# Designing a minibinder for the ribonuclease P protein component

How does a small helical protein grip a surface crowded with arginine and lysine? These side chains offer positive charges, but they are flexible and well solvated, and their long stems are partly nonpolar. That is the problem posed by this site on the ribonuclease P protein component from Acidobacteriota. All structures and binding outcomes here are computed, not measured.

Target sequence: MSGQALPAAERIRRRSDFERVYGKGARARGRFMTLVVLPNGGKVSRLGIAATRKLGSAVERNRAKRLAREVFRRQKVTTSLDVVLIPRREMLDASFPSVEADYRAALERGGRHQPAPPPIGGDGHRRPGRAQGI

Starting binder, 70 residues: QESEEEIKEEYEMAFLMMKAAISQLEENNGGKFEKELKELKRMFEEFKENPSDDLEEAAMEYIDEVYDLQ

Modelled complex:
Amino acid sequence: MSGQALPAAERIRRRSDFERVYGKGARARGRFMTLVVLPNGGKVSRLGIAATRKLGSAVERNRAKRLAREVFRRQKVTTSLDVVLIPRREMLDASFPSVEADYRAALERGGRHQPAPPPIGGDGHRRPGRAQGI
Amino acid sequence: QESEEEIKEEYEMAFLMMKAAISQLEENNGGKFEKELKELKRMFEEFKENPSDDLEEAAMEYIDEVYDLQ
């Protein structure tokens, strides 16, 4: 079990980035988590974890965060996404393969095939690049 | 073991996230689900005035439910 911490570049750390992804991203509700995903236009995907206090003690919340980081690391996608993961209490009692399958299914629904409902339709070749996380 | 400041910061993050989600739901609603949006706003205002873990979880769960209606 060589759980690696995510590099800083792969973490959503700013409140404004959490707010933007949570508000504008596509939601996918799973058995063990809710994912909110938003393409970021950058070079790497990023993960933010919003564990509520009802999840449990600090130890239990940190365990949920470790699980979230591991599934994120294993399920790399070609589109660079900002992913906000909200663990459900049931995640703590689930097997890792079940959590991984749930993450993959939710990510597929919310992210790499279908971003959030498109804005007003002009979705072609509008901008090359990065979404702005200022 | 959590400090009072850490708890406050977590509630502030939850507040910002709820506000963002409610704003998006309003923009996308098109006049549908008005009762649900009104209830979300009531829960949000209650959380804003009296933050608690139970209110945070209830509001965030209901946000997901309203998104499912869309």

The binder meets the target mainly through helices 1 and 3. Each mutant is compared with the parent, meaning the best design so far, and its mutations carry forward only if it becomes the new parent.

## L16W

Which binds more strongly, L16W or the parent?

Prediction: The parent does.

Binder Leu16, in helix 1, rests against target Arg15. With tryptophan there, the complex cannot be placed reliably. The indole may be too bulky, but there are no dependable contacts to confirm this.

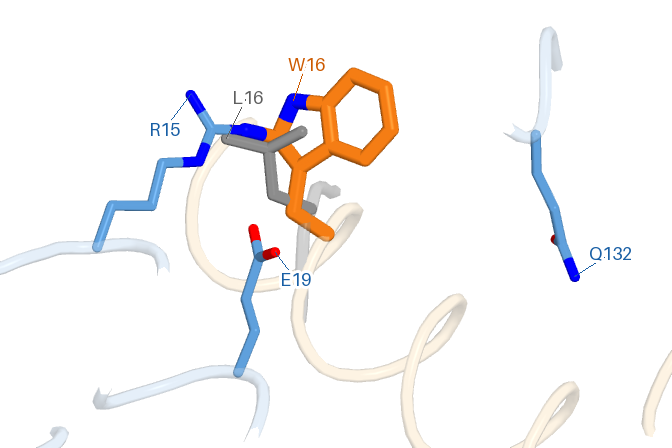
L16W, with the old side chain in gray, the new one in orange, and target Arg15, Glu19 and Gln132 in blue. Each close-up shows one of several predicted models, with close polar atoms joined by dashes; only those that persist from model to model count as bonds in the text.

## Y11I+M13I+D53S

Would dropping Y11I+M13I+D53S mean missing a better binder?

Prediction: No, it binds about the same.

Binder Ile11 and Ser53 still touch target Arg53, although the salt bridge from binder Asp53 is gone. Position 13 trades target Arg15 and Phe18 for Ala50. The binder shifts, and gains such as a salt bridge from its Glu10 to target Lys65 may offset the losses.

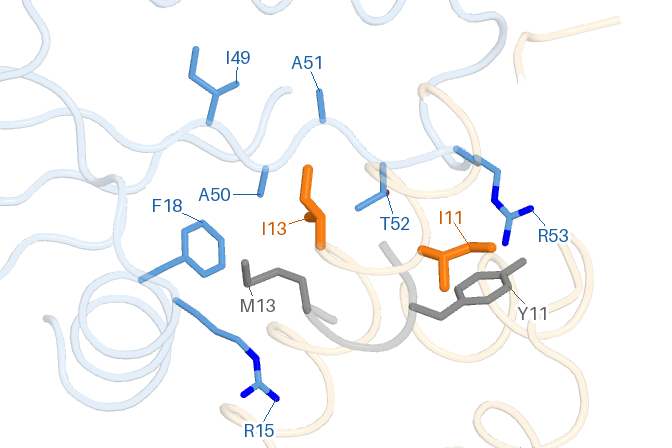
M13I and Y11I, with target Arg15, Phe18, Ala50 and Arg53.

## M13D+E57Y+D64N

Would M13D+E57Y+D64N outcompete the parent?

Prediction: No, it would lose by a wide margin.

In the parent, Met13 lies against target Arg15 and Phe18, Glu57 touches target Lys54, and Asp64 pairs with target Arg27. The mutant has no reliable binding geometry. A carboxylate beside a phenyl ring or a lost charge pair could each be costly, but their effects cannot be separated.

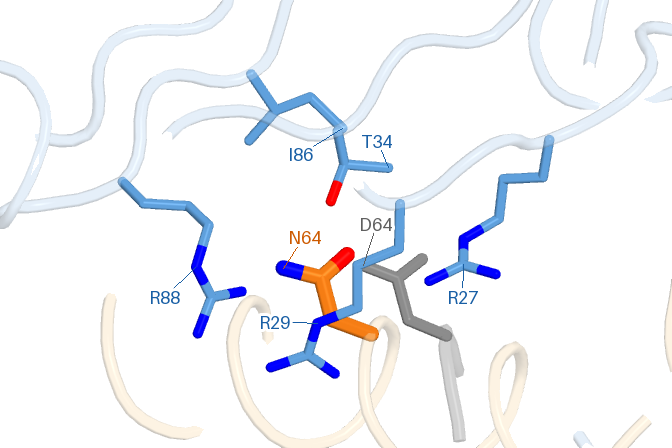
D64N, with target Arg27, Arg29 and Ile86.

## L16I

Is binding diminished in L16I?

Prediction: No, it is enhanced.

Binder Ile16 keeps leucine's contact with target Arg15 and adds target Glu19. The two side chains have the same size but branch at different carbons, so the gain probably comes from shape. This mutant becomes the parent.

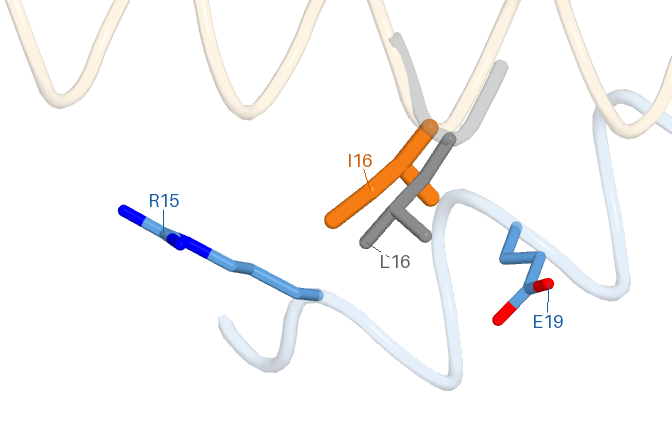
L16I, with target Arg15 and Glu19.

## E56M

How does E56M rank against the parent?

Prediction: The parent binds far more strongly.

Binder Glu56, in helix 3, sits against target Thr52 and hydrogen-bonds to the backbone of target Arg53. Methionine only grazes that arginine, and the binder shifts. The carboxylate may help align the helix in a way that a thioether cannot.

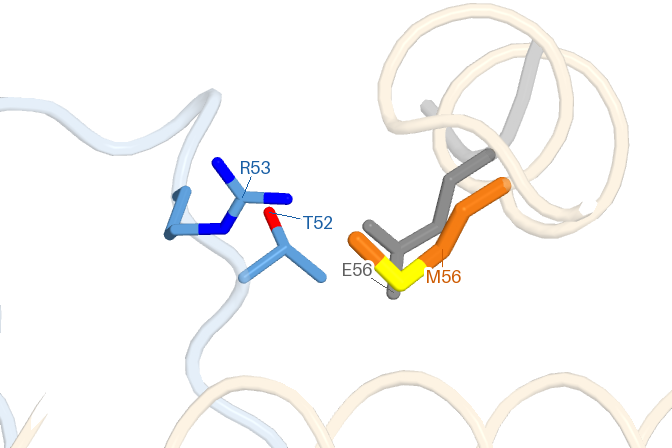
E56M, with target Thr52 and Arg53.

## E2H+E10Y+Y67V

Would leaving out E2H+E10Y+Y67V cost us a better binder?

Prediction: No, binding declines.

Binder His2 loses glutamate's salt bridges to target Arg53 and Arg61. Binder Tyr10 touches target Thr52 and Arg53 and hydrogen-bonds to Arg61, but also gives up its charge pairs. Binder Val67 loses tyrosine's hold on target Arg27. Any of these losses could contribute.

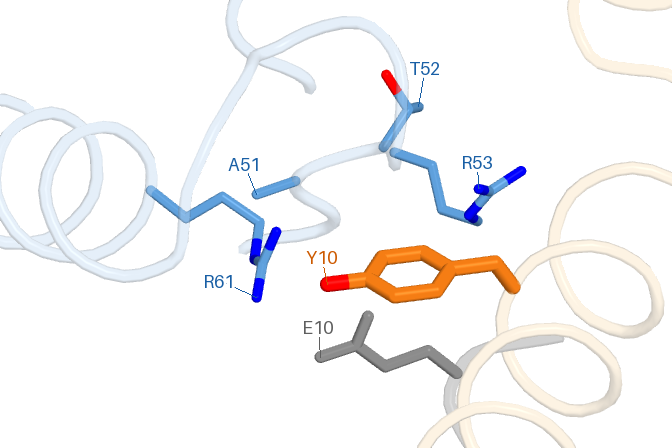
E10Y, with target Thr52, Arg53 and Arg61.

## Q24N

Would Q24N beat the parent to the target?

Prediction: Yes, plausibly it would bind more strongly.

Binder Gln24, in helix 1, touches target Gly23. Asparagine keeps that contact and adds a hydrogen bond to the glycine's backbone. Being one methylene shorter seems to place the amide better. This mutant becomes the parent.

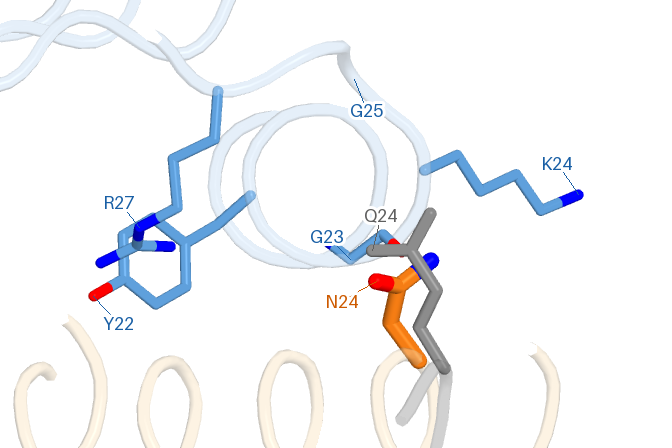
Q24N, with target Tyr22, Gly23, Lys24 and Gly25.

## E10D+A20G+A21S

Does E10D+A20G+A21S weaken binding?

Prediction: No, it strengthens it.

Binder Asp10 keeps the salt bridge to target Arg53 but not to Arg61. Binder Gly20 only brushes target Glu19, where alanine rested, and Ser21 trades contact with target Tyr22 for a hydrogen bond to target Arg27. Binder Ile16 now reaches target Phe18 and Tyr22, and binder Lys19 pairs with target Glu19.

Removing a methyl group may let helix 1 settle closer, although no single mutation can take the credit. All three carry forward in the new parent.

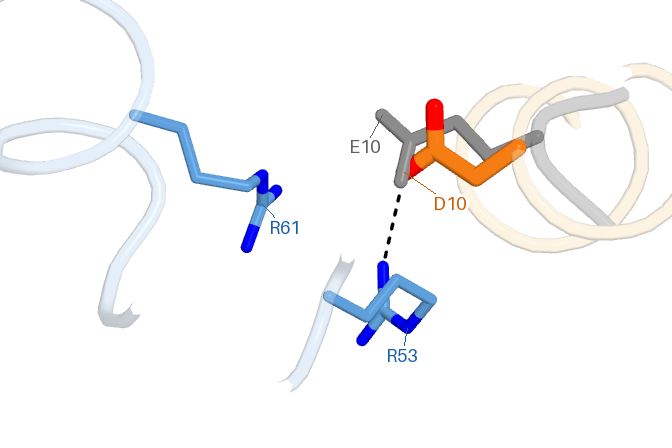
E10D, with target Arg53 and Arg61.

## E2P

Which is the stronger binder, E2P or the parent?

Prediction: The parent, by a long way.

Glu2, in the binder's opening loop, pairs with target Arg53 and Arg61. Proline merely touches the first of these. Other contacts rearrange, and binder Ser21 loses its bond to target Arg27. In this parent, the lost charge pairs apparently go uncompensated.

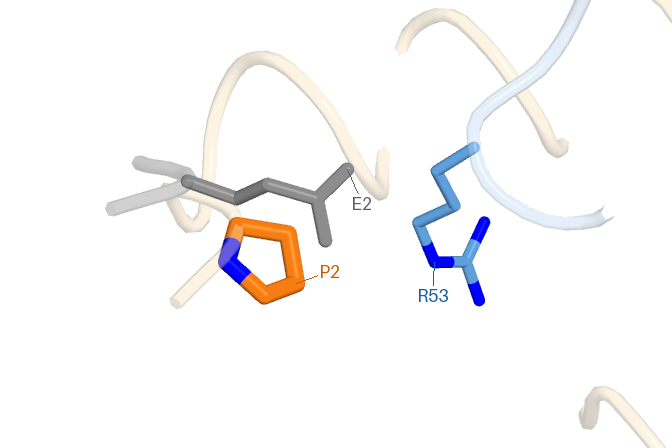
E2P beside target Arg53, with the old binder laid onto the new pose.

## E12A

Would skipping E12A mean overlooking a better binder?

Prediction: No, it binds about equally well.

Binder Glu12, in helix 1, lies along target Arg15 and forms a salt bridge with it, whereas alanine hardly reaches it. This charge pair seems to add little, perhaps because water solvates both partners nearly as well.

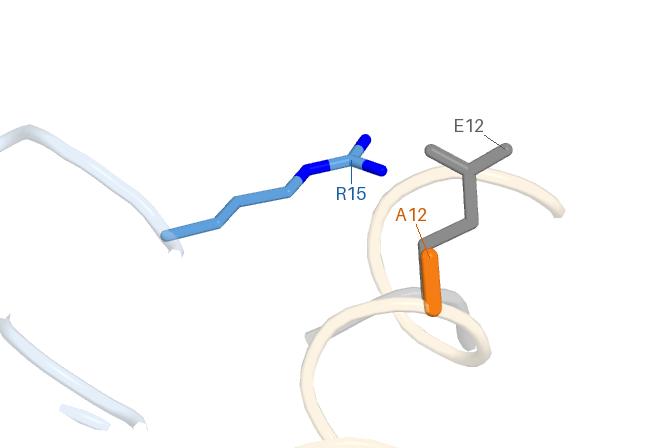
E12A, with target Arg15.

## M17E+N28K+D68E

Would M17E+N28K+D68E outcompete the parent?

Prediction: Plausibly not; they look evenly matched.

Binder Glu17 keeps methionine's contact with target Tyr22 and pairs with target Arg27. Binder Lys28 gains a bond to the backbone of target Gly25, while Glu68 loses aspartate's salt bridge to target Arg29. Binder Glu2 also loses its salt bridges, but binder Glu6 picks up target Arg61. Gains and losses appear to cancel.

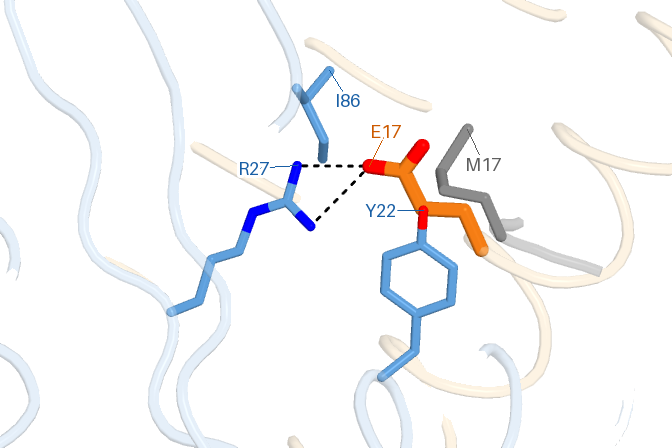
M17E, with target Tyr22, Arg27 and Ile86.

## D68A

Is binding diminished in D68A?

Prediction: No, it is essentially unchanged.

Asp68, near the end of binder helix 3, pairs with target Arg29, whereas alanine makes no lasting contact. As at position 12, a salt bridge can appear in the structure yet seem dispensable.

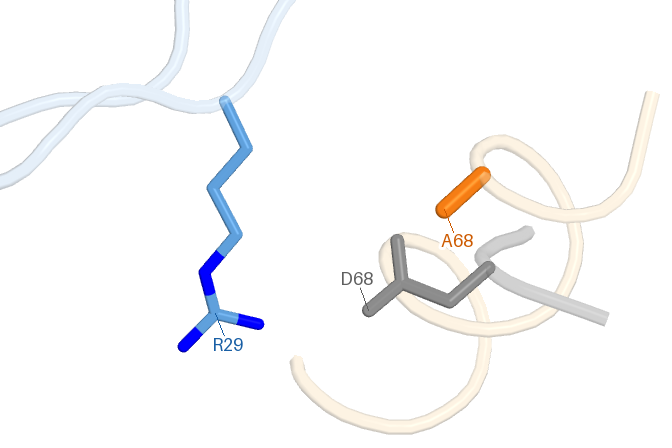
D68A, with target Arg29.

## N24F

How does N24F compare with the parent?

Prediction: The parent binds much more strongly.

In this parent, Asn24 hydrogen-bonds to the backbone of target Tyr22, Gly23 and Gly25. Phenylalanine lies against target Gly23 and Lys24 but cannot make those bonds, and binder Met60 loses target Thr52 and Ile86. Nonpolar bulk seems a poor replacement for a well-placed amide.

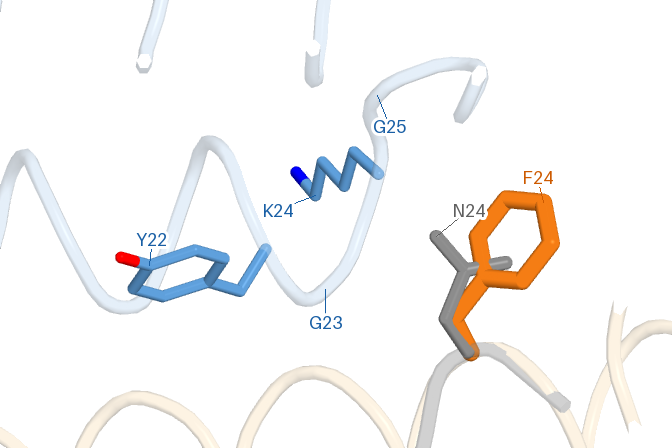
N24F, with target Tyr22, Gly23, Lys24 and Gly25.

## Y67D

Would dropping Y67D mean missing a stronger binder?

Prediction: No, binding falls sharply.

Binder Tyr67, in helix 3, rests against target Arg27. Aspartate keeps contact, adds a salt bridge and hydrogen-bonds to target Tyr22. However, the binder shifts, and its Glu2 and Ile7 lose interactions with target Arg53. A broad ring against arginine may support the overall fit better than a short acid does.

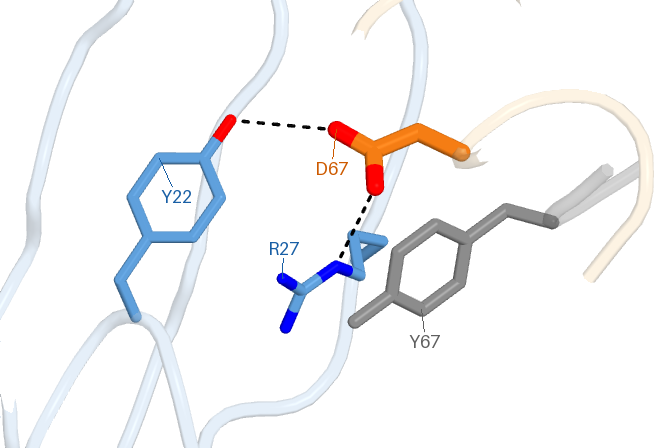
Y67D, with target Tyr22 and Arg27.

## I16D+Y67D+D68Y

Would I16D+Y67D+D68Y win a competition with the parent?

Prediction: No, it would lose heavily.

Binder Ile16 touches target Arg15, Phe18, Glu19 and Tyr22, but aspartate keeps only Arg15, now with a salt bridge. Binder Asp67 pairs with target Arg27, Tyr68 scarcely meets target Arg29, and binder Asn24 loses some backbone bonds. Lost packing probably hurts, but Y67D alone is already very damaging, so the share due to I16D is unknown.

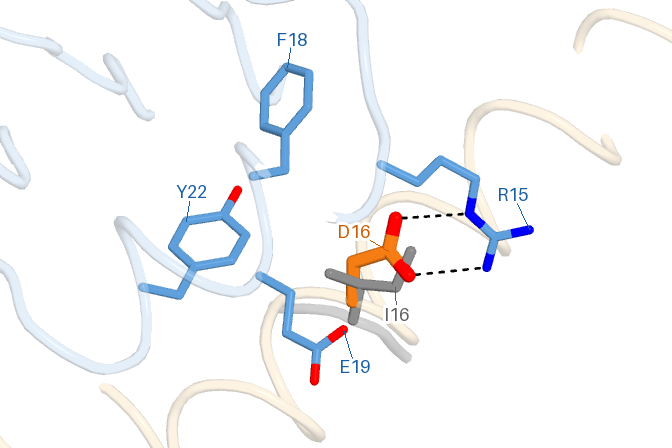
I16D, with target Arg15, Phe18, Glu19 and Tyr22.

## Y11D

Does Y11D reduce binding?

Prediction: Yes, greatly.

Binder Tyr11, in helix 1, lies against target Arg53. Aspartate forms a salt bridge instead, while binder Glu2 loses its own bridge to that arginine and binder Lys19 loses its bridge to target Glu19. Since isoleucine is tolerated here in an earlier combination, nonpolar surface may matter more than another charge.

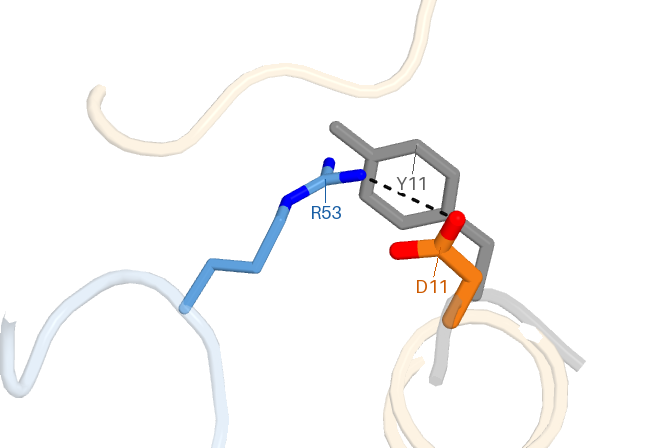
Y11D, with target Arg53.

## I7Y

Which holds the target more tightly, I7Y or the parent?

Prediction: The parent does.

Binder Ile7, early in helix 1, touches target Arg53. Tyrosine finds no stable partner, the binder shifts, and its Glu2 loses its salt bridges. The larger ring may not fit where isoleucine does.

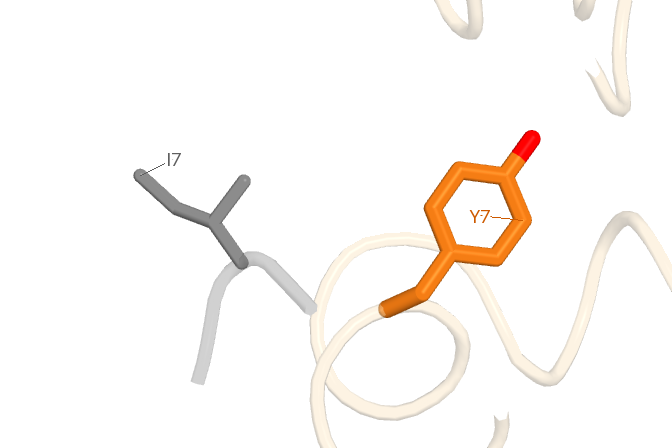
I7Y, with the old binder laid onto the new pose and no target residue near enough to draw.

## G20A+N24Q+F33L

Would setting aside G20A+N24Q+F33L cost us a better binder?

Prediction: No, it binds far more weakly.

Binder Ala20 presses against target Tyr22, which glycine only brushed. That tyrosine loses its contact with binder Ile16 and its backbone bond from position 24, although Gln24 still bonds to target Gly23 and Gly25. Binder loop position 33 has no lasting target contact either way. The two reversions may hold helix 1 away, but an effect of F33L on the fold cannot be excluded.

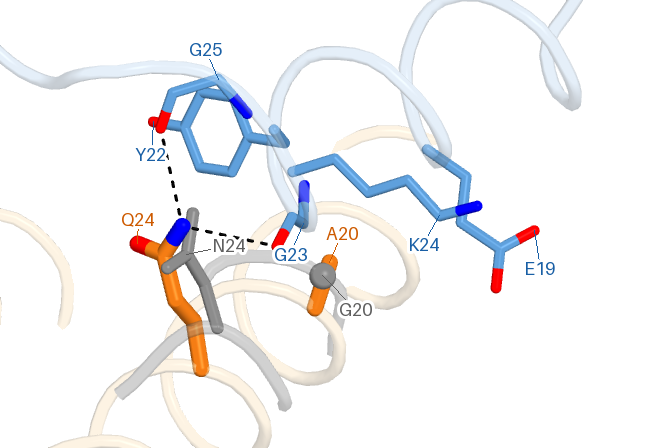
N24Q and G20A, with target Glu19, Tyr22, Gly23 and Gly25.

## E2P+M17R+Y67F

Would E2P+M17R+Y67F outcompete the parent?

Prediction: Yes, plausibly it would.

Binder Arg17 keeps methionine's contact with target Tyr22 and adds target Ile86, while Phe67 keeps a ring against target Arg27. Binder Pro2 again trades salt bridges for simple contact with target Arg53, but now the binder shifts and its Glu6 pairs with target Arg61.

That substitute pair may help explain why proline, so harmful alone, is tolerated here. The contributions of M17R and Y67F cannot be separated. This mutant becomes the parent.

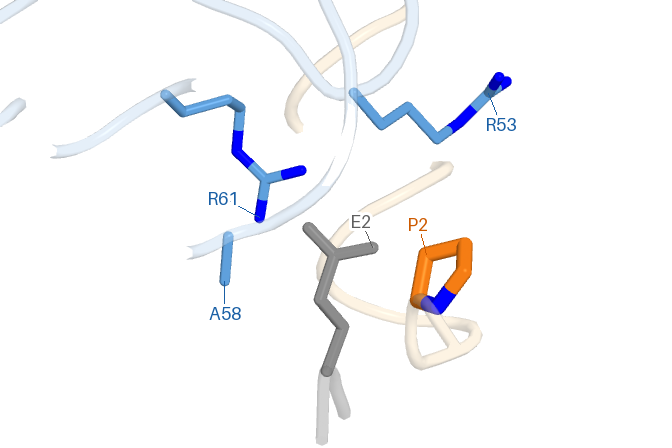
E2P, with target Arg53, Ala58 and Arg61.

## The resulting design

The best design overall carries E2P+E10D+L16I+M17R+A20G+A21S+Q24N+Y67F. It is predicted to bind far better than the starting design, and its interface is modelled with confidence.

Final sequence: QPSEEEIKEDYEMAFIRMKGSISNLEENNGGKFEKELKELKRMFEEFKENPSDDLEEAAMEYIDEVFDLQ

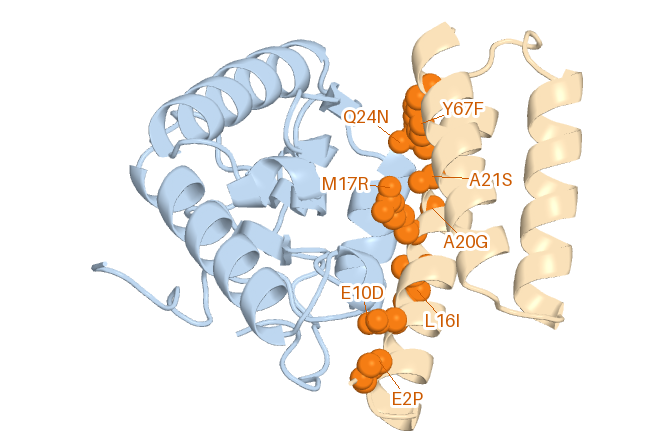
The final complex, with the target in pale blue, the binder in pale orange, and side chains that differ from the start as orange spheres.

## What this target wants from a binder

Along the target stretch from Arg15 to Gly25, the predictions favor a close fit: isoleucine at binder position 16 for packing, and asparagine at 24 for backbone hydrogen bonds. Small residues at binder positions 20 and 21 are favored in combination with Asp10. Likewise, a long side chain at 17, reaching target Tyr22 and Ile86, is supported only as part of a combination.

Around target Thr52, Arg53 and Arg61, the predictions favor a mixture of acids and nonpolar surface. The binder supplies Asp10 and Glu56, a compact Ile7, an uncharged Tyr11, and a glutamate at 2 or 6 to pair with target Arg61. Against target Arg27, they favor an aromatic ring at binder position 67, with binder Asp64 supplying the opposite charge.

The predictions argue against large rings at binder positions 7, 16 and 24, methionine at 56, and aspartate at 11, 67 and possibly 16. The salt bridges from binder positions 12 and 68 each look optional. Even on this positively charged surface, they favor keeping a well-fitted side chain over trading it for another negative charge.